Q: Which surface of the target, a Streptomyces transposase or possibly one domain of it, does this 68-residue minibinder cover?

Target: MAGTDFPDDLRAAQTRLHQATSELAALCRSLPWSVEPMPGRPGTEHPHTGVVTGGREASPGWTEDQKQAVKRLRMECTDQSIRVAAHP

Starting binder: SYSERAIRAFGPTLEIAFENEDAEFFDELLRAMKEVMGVSDKVLRKIKSAFDKGEFSFEVFRKILENA

Predicted structure:
Amino acid sequence: MAGTDFPDDLRAAQTRLHQATSELAALCRSLPWSVEPMPGRPGTEHPHTGVVTGGREASPGWTEDQKQAVKRLRMECTDQSIRVAAHP
Amino acid sequence: SYSERAIRAFGPTLEIAFENEDAEFFDELLRAMKEVMGVSDKVLRKIKSAFDKGEFSFEVFRKILENA
Repeated sequence: MAGTDFPDDLRAAQTRLHQATSELAALCRSLPWSVEPMPGRPGTEHPHTGVVTGGREASPGWTEDQKQAVKRLRMECTDQSIRVAAHP
Repeated sequence: SYSERAIRAFGPTLEIAFENEDAEFFDELLRAMKEVMGVSDKVLRKIKSAFDKGEFSFEVFRKILENA
């Protein structure tokens, strides 16, 4: 039985998964560092609190449109992960 | 193999959830692994522990699955 061969539809599912995860990663990289609005911190004052020593700019948080875009891509990634996992 | 399928299916997605510090997303993915692939609760707890410790990576995920 040769059921462990890599059929074209499994390869297509894997490709879609990689595309979806790449899109989610790119979107998240384009967004402010925090989902909720956060004040900035001055650089070099509190390096051991987990804040980068160069400080941190204030974050306006994400807009509702940005939250929905991330939510949609998370759902897409989950669906593609399930499809690859459940592929016959 | 079973481990290879789980790694290919969930590895990339778990990694993004970890990088974004998105515990809710990570937990949903673990639930999907259990429901879809039957990953044991013991293995899932090891994976979640790596997340909680900030020590998750694709290689850690692979090792946990291969040693299970």

A: It covers a mostly helical face, spanning target Q14 to C28 and R74 to H87. The binder's first helix lies against both stretches, while its second mainly follows the latter. All structures and binding outcomes here come from computation, not measurement. Each trial mutates the parent, the best design so far.

Q: I'm deciding whether to order the I16V, E35K variant. Does it bind better or worse?

A: Better, by prediction, so it becomes the parent. In the first helix, the smaller V16 keeps isoleucine's contacts with target T21 and L24 and adds A25, suggesting a closer fit. Binder position 35 makes no lasting contact either way, but neither mutation can be credited alone.

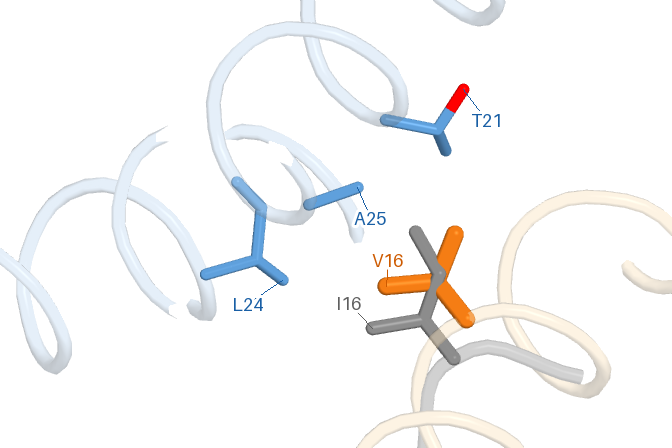
I16V beside target T21, L24 and A25, with the old side chain gray, the new one orange and target residues blue. In every panel, a dashed line is a polar contact in that particular model; some don't hold up in repeat predictions, and the text doesn't count them.

Q: Can F10Q, P12L and A32R be regarded as beneficial?

A: No, they are predicted to be detrimental. Binder F10 rests against target S81 and A85, whereas glutamine hydrogen-bonds to S81. Binder L12 adds target T21 and R32 adds target T78, but these gains may not repay the lost aromatic packing.

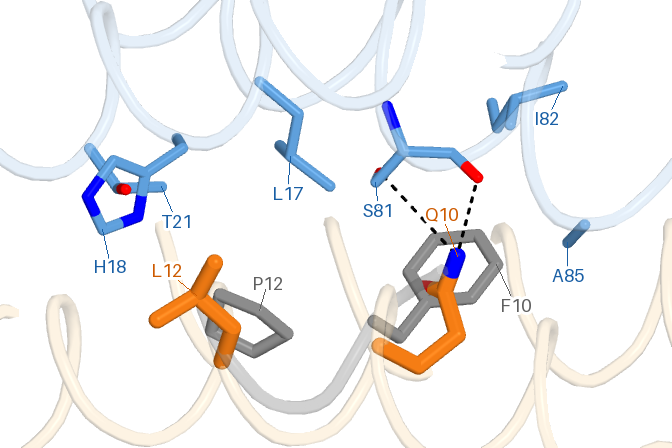
F10Q and P12L near target L17, T21, S81 and A85.

Q: Is F10V alone favourable or unfavourable?

A: Unfavourable, as modelled. Valine only grazes target S81 and misses A85, and binder R5 and A9 lose that alanine too. A small hydrophobic group seems unable to replace the ring.

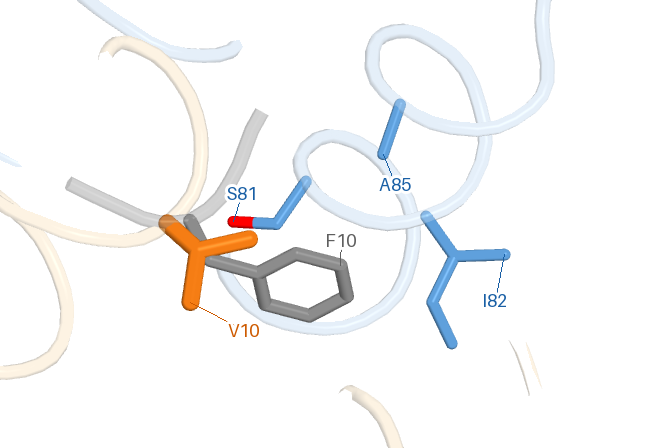
F10V facing target S81, I82 and A85.

Q: Consider E21K, R31E and F58Y. Do they raise, lower or preserve binding?

A: They raise predicted binding, and all are carried forward. These positions, in a loop, the second helix and the fourth, have no stable target contact before or after. Binder A9 gains packing with target S81 and F10 with target I82, while some contacts with target A85 disappear. The contacts don't clearly explain the gain.

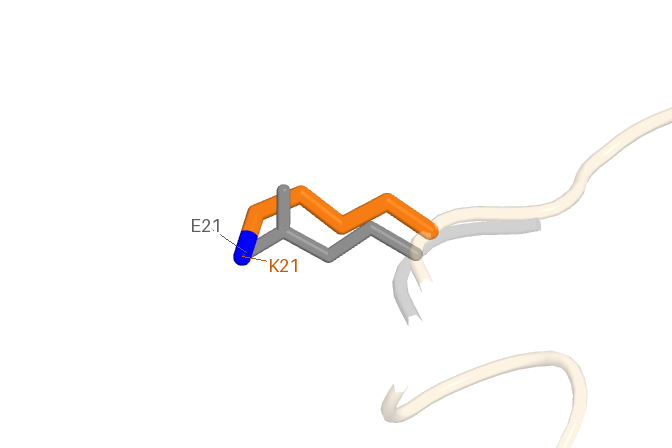
E21K, with no target residue near enough to draw.

Q: Would R5M, F25N and E28P make a better or worse binder?

A: Far worse, the prediction says, with no reliable placement on the target. In the parent, R5 hydrogen-bonds to the target backbone at V84 and H87, F25 lies against target L24 and R74, and E28 pairs with that arginine. All are at risk, and proline may also distort the second helix.

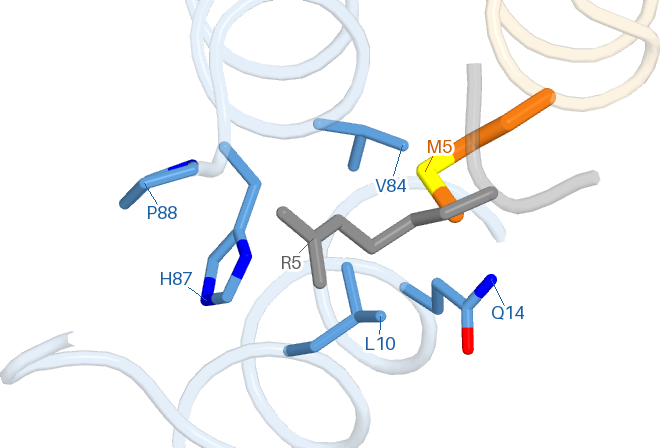
R5M with target L10, V84 and H87.

Q: Are A9L and E24D beneficial?

A: No, they are predicted to be severely detrimental, and the binding geometry becomes uncertain. Binder A9 nestles against target S81, V84 and A85, where leucine may not fit. Shortening binder E24 could also break its salt bridge to target R74.

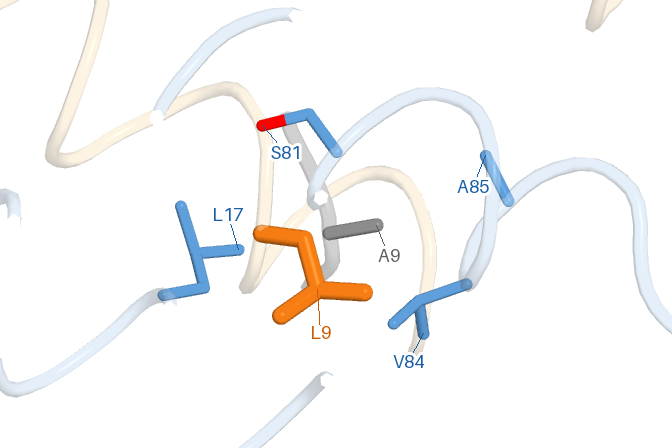
A9L among target L17, S81, V84 and A85.

Q: State whether F10L is favourable or unfavourable.

A: Unfavourable in the prediction. Leucine retains target S81 but loses I82 and A85, and neighbouring binder A9 loses contacts as well. Even this larger aliphatic group apparently lacks the ring's reach and flat shape.

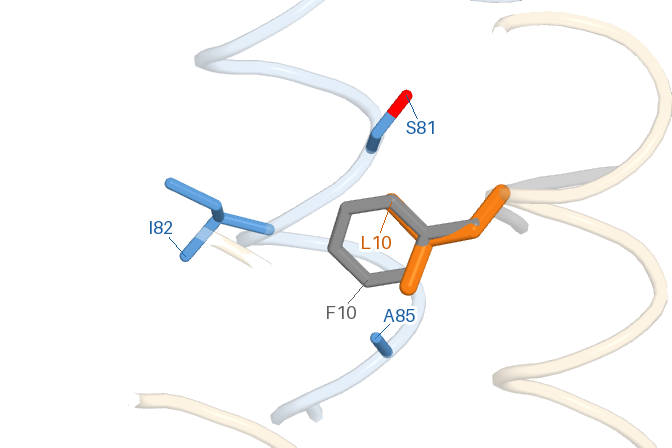
F10L opposite target S81, I82 and A85.

Q: What do R5E, T13L and K21E do to binding?

A: They lower predicted binding sharply. Binder E5 merely brushes target Q14 and V84, giving up arginine's backbone hydrogen bonds. Binder L13 still meets target T21 and C77 but cannot hydrogen-bond to S81. New salt bridges from binder E21 to target R41 and R56 don't rescue the combination, and this trial cannot apportion the blame.

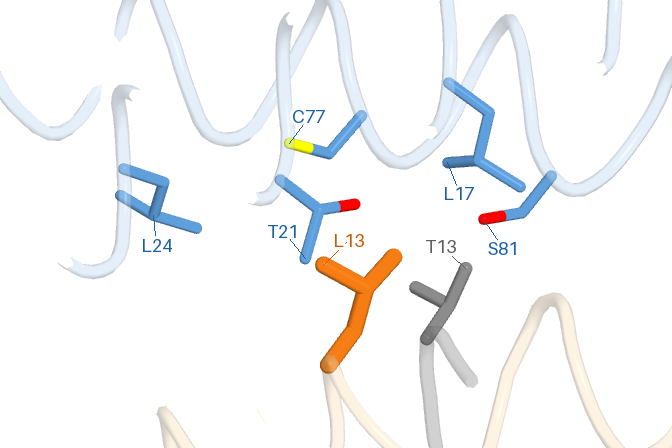
T13L near target T21, C77 and S81.

Q: If I order A9R, N20M and E24Y, should I expect better or worse binding?

A: Expect far worse; no dependable complex emerges. The mutations put a long, charged side chain in the close-packed site of binder A9, alter the residue touching target C28, and remove a charge paired with target R74. Crowding is a plausible contributor.

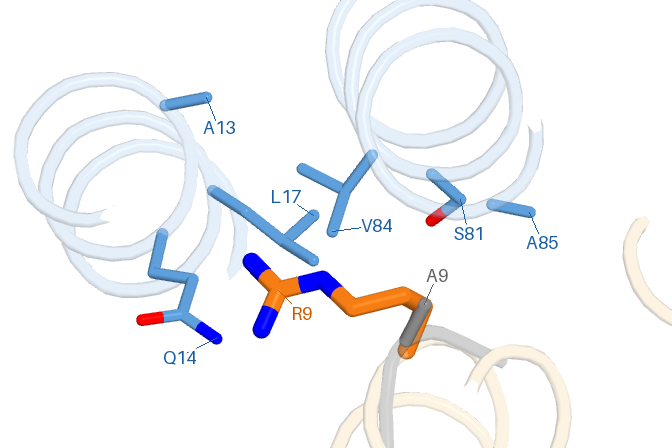
A9R with target L17, S81, V84 and A85.

Q: Can R5K with A9R be called beneficial?

A: No, the pair is modelled as strongly detrimental, again without a trustworthy bound arrangement. Lysine keeps the charge of binder R5 but may not reproduce its hydrogen bonds. Bulk at binder position 9 is a recurring suspect, though not an isolated one.

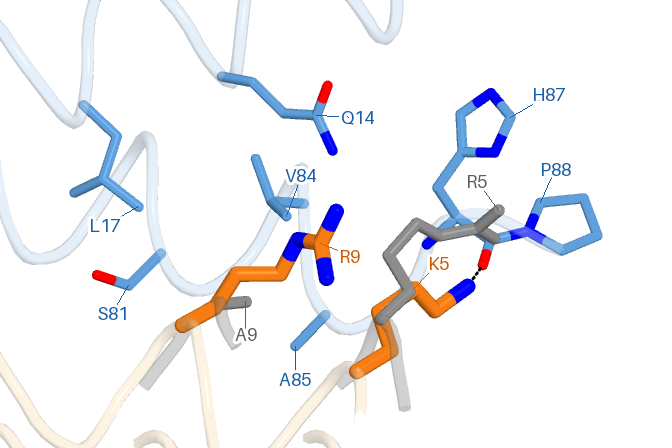
A9R and R5K beside target S81, V84, A85 and H87.

Q: Are E24D and F25Y favourable or unfavourable?

A: Neither; they look neutral in the prediction, and the parent stays. Binder positions 24 and 28 lose their salt bridges to target R74. Binder Y25 leaves target L24 but hydrogen-bonds to T78 and the R74 backbone, perhaps compensating. Tolerance of E24D here points toward A9L as the earlier problem.

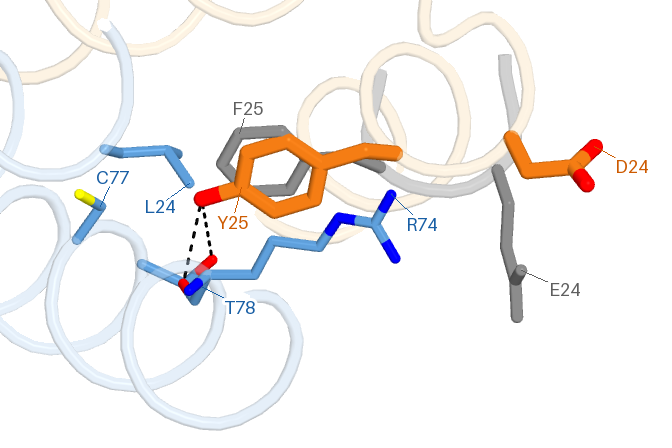
F25Y and E24D around target L24, R74 and T78.

Q: Consider A9T, F10L and F25A. Is binding raised, lowered or preserved?

A: Lowered, as computed, and the binder shifts. Binder T9 adds target L17, but replacing the two rings gives up their contacts with target I82, A85 and L24. New contacts with the target's loops don't make up the difference. F10L is already unfavourable alone, so threonine's effect is unclear.

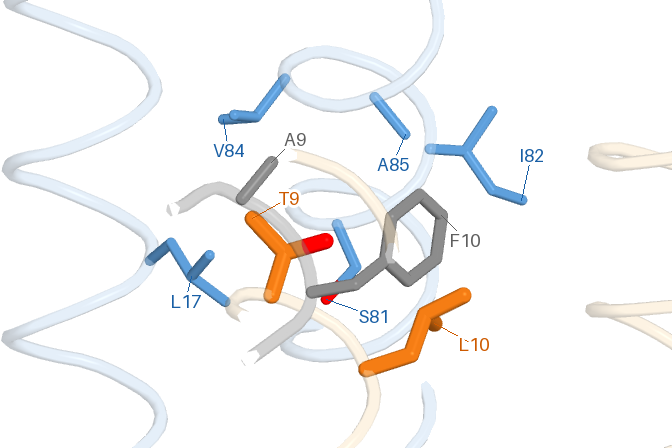
A9T and F10L against target L17, S81, I82 and V84.

Q: Does R5H bind better or worse than the parent?

A: Neither; predicted binding is about the same, and arginine is retained. Histidine likewise touches target L10, V84 and H87 and hydrogen-bonds to the backbone of the last two. Those interactions may matter more than a full positive charge.

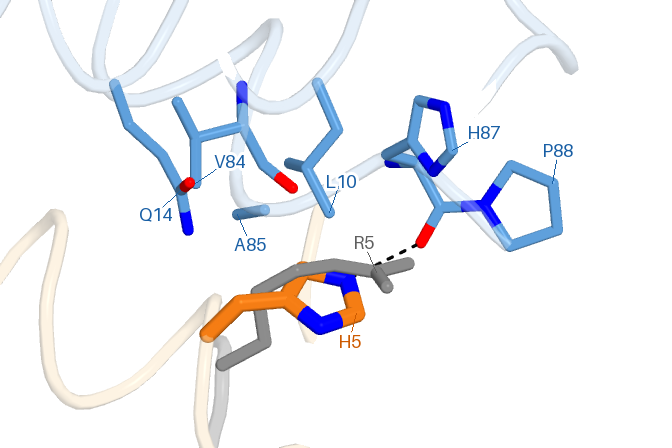
R5H beside target L10, V84 and H87.

Q: Do D22F, E24M and L29H benefit the design?

A: No, they are computed to be inconsequential and aren't kept. The salt bridges from binder positions 22, 24 and 28 to target R74 vanish. In possible compensation, binder F22 settles against target C28, W62 and V70, while binder H29 hydrogen-bonds to target T78 and S81.

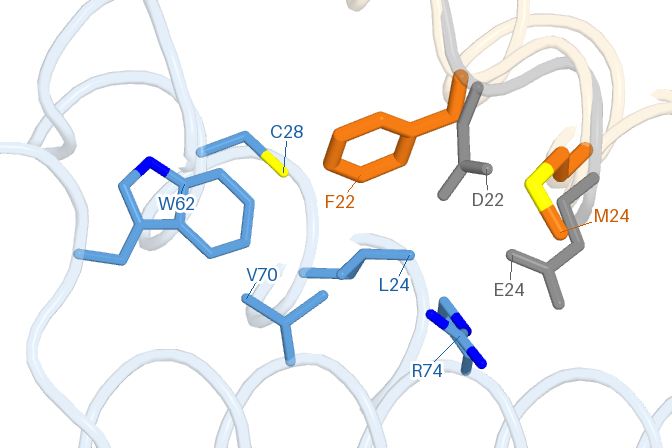
D22F and E24M near target C28, W62, V70 and R74.

Q: State whether A6L with V16Y is favourable or unfavourable.

A: Highly unfavourable, by prediction. Binder position 6 loses its slight touch on target A85, and binder Y16 keeps target T21 and A25 but loses L24. Binder R5 also stops packing against target L10, V84 and H87, so the added bulk may unseat the first helix.

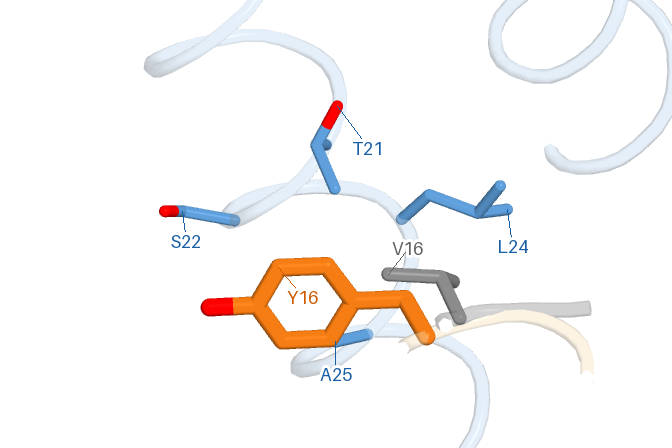
V16Y facing target T21, L24 and A25.

Q: Do R5F and F25I raise, lower or preserve binding?

A: They lower predicted binding greatly, leaving the binder's position unresolved. Phenylalanine cannot supply arginine's side-chain hydrogen bonds, and branched isoleucine may fit target L24 and R74 less well than a ring. Either could be responsible.

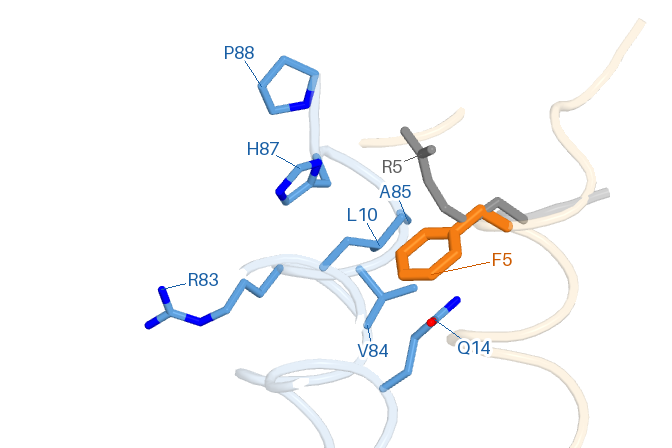
R5F, laid onto the parent's pose, with target L10, V84 and H87.

Q: Would a variant with F10I, E24Q and E28Y be better or worse to order?

A: Worse; modelled binding drops. Binder I10 holds only target A85, losing S81 and I82. Both mutated glutamates forfeit their salt bridges to target R74, although binder Y28 finds target M75 and T78. The result fits the other F10 replacements, but the charges may contribute.

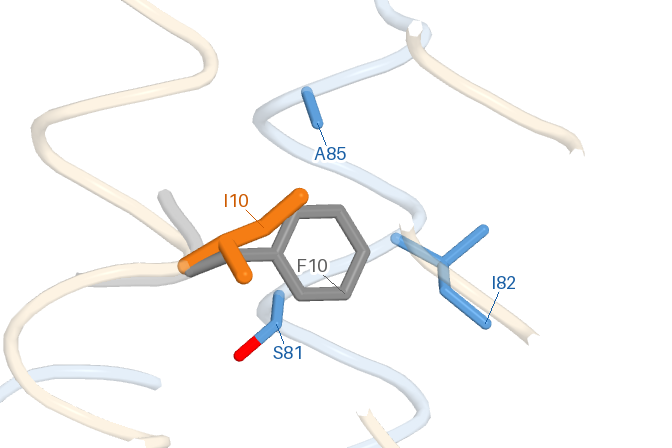
F10I next to target S81, I82 and A85.

Q: Can T13L alone be regarded as beneficial?

A: Yes, it is predicted to be beneficial and is kept. Leucine gives up the hydrogen bond to target S81 while staying against T21 and C77, a patch that seems to suit a nonpolar group. Binder N20 also gains hydrogen bonds to the target backbone at W33 and V35. The earlier drop with T13L therefore probably arises from its companions, most plausibly R5E.

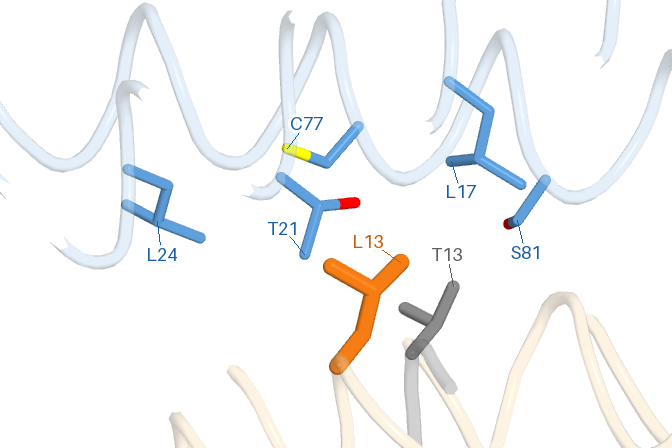
T13L among target L17, T21, L24, C77 and S81.

Q: Which design is best overall?

A: The one carrying T13L, I16V, E21K, R31E, E35K and F58Y. It is predicted to bind far better than the start, with a confidently modelled interface.

Final binder: SYSERAIRAFGPLLEVAFENKDAEFFDELLEAMKKVMGVSDKVLRKIKSAFDKGEFSYEVFRKILENA

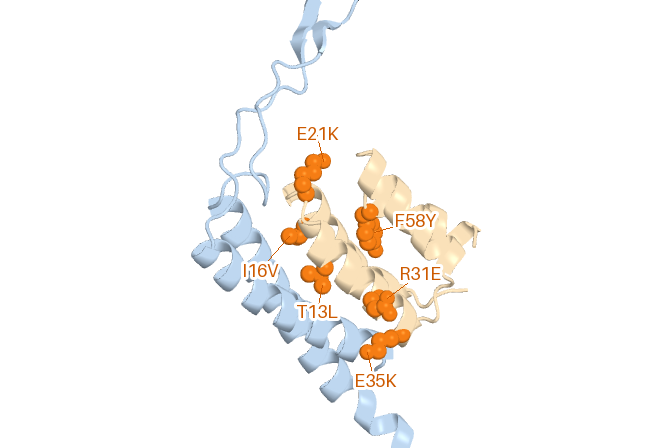
The final complex, with the target pale blue, the binder pale orange and mutated side chains as orange spheres.

Q: What does this target want from a binder?

A: The predictions favour a closely seated first helix. It offers arginine or histidine at position 5 for the backbone around target H87, a small alanine at 9, and phenylalanine at 10 across target S81, I82 and A85. Leucine suits binder position 13, and valine appears suitable at 16. Further along, binder N20 reaches a target loop, an aromatic ring at binder 25 meets target R74, and binder A32 and V36 cover target I82. Acidic residues at binder 22, 24 and 28 pair with target R74, but seem replaceable when other contacts form.

The predictions argue most directly against trading binder F10 for an aliphatic residue. On the evidence of combined mutations, they also discourage bulk at binder positions 9 and 16, losing the hydrogen bonds at 5, and removing the ring at 25.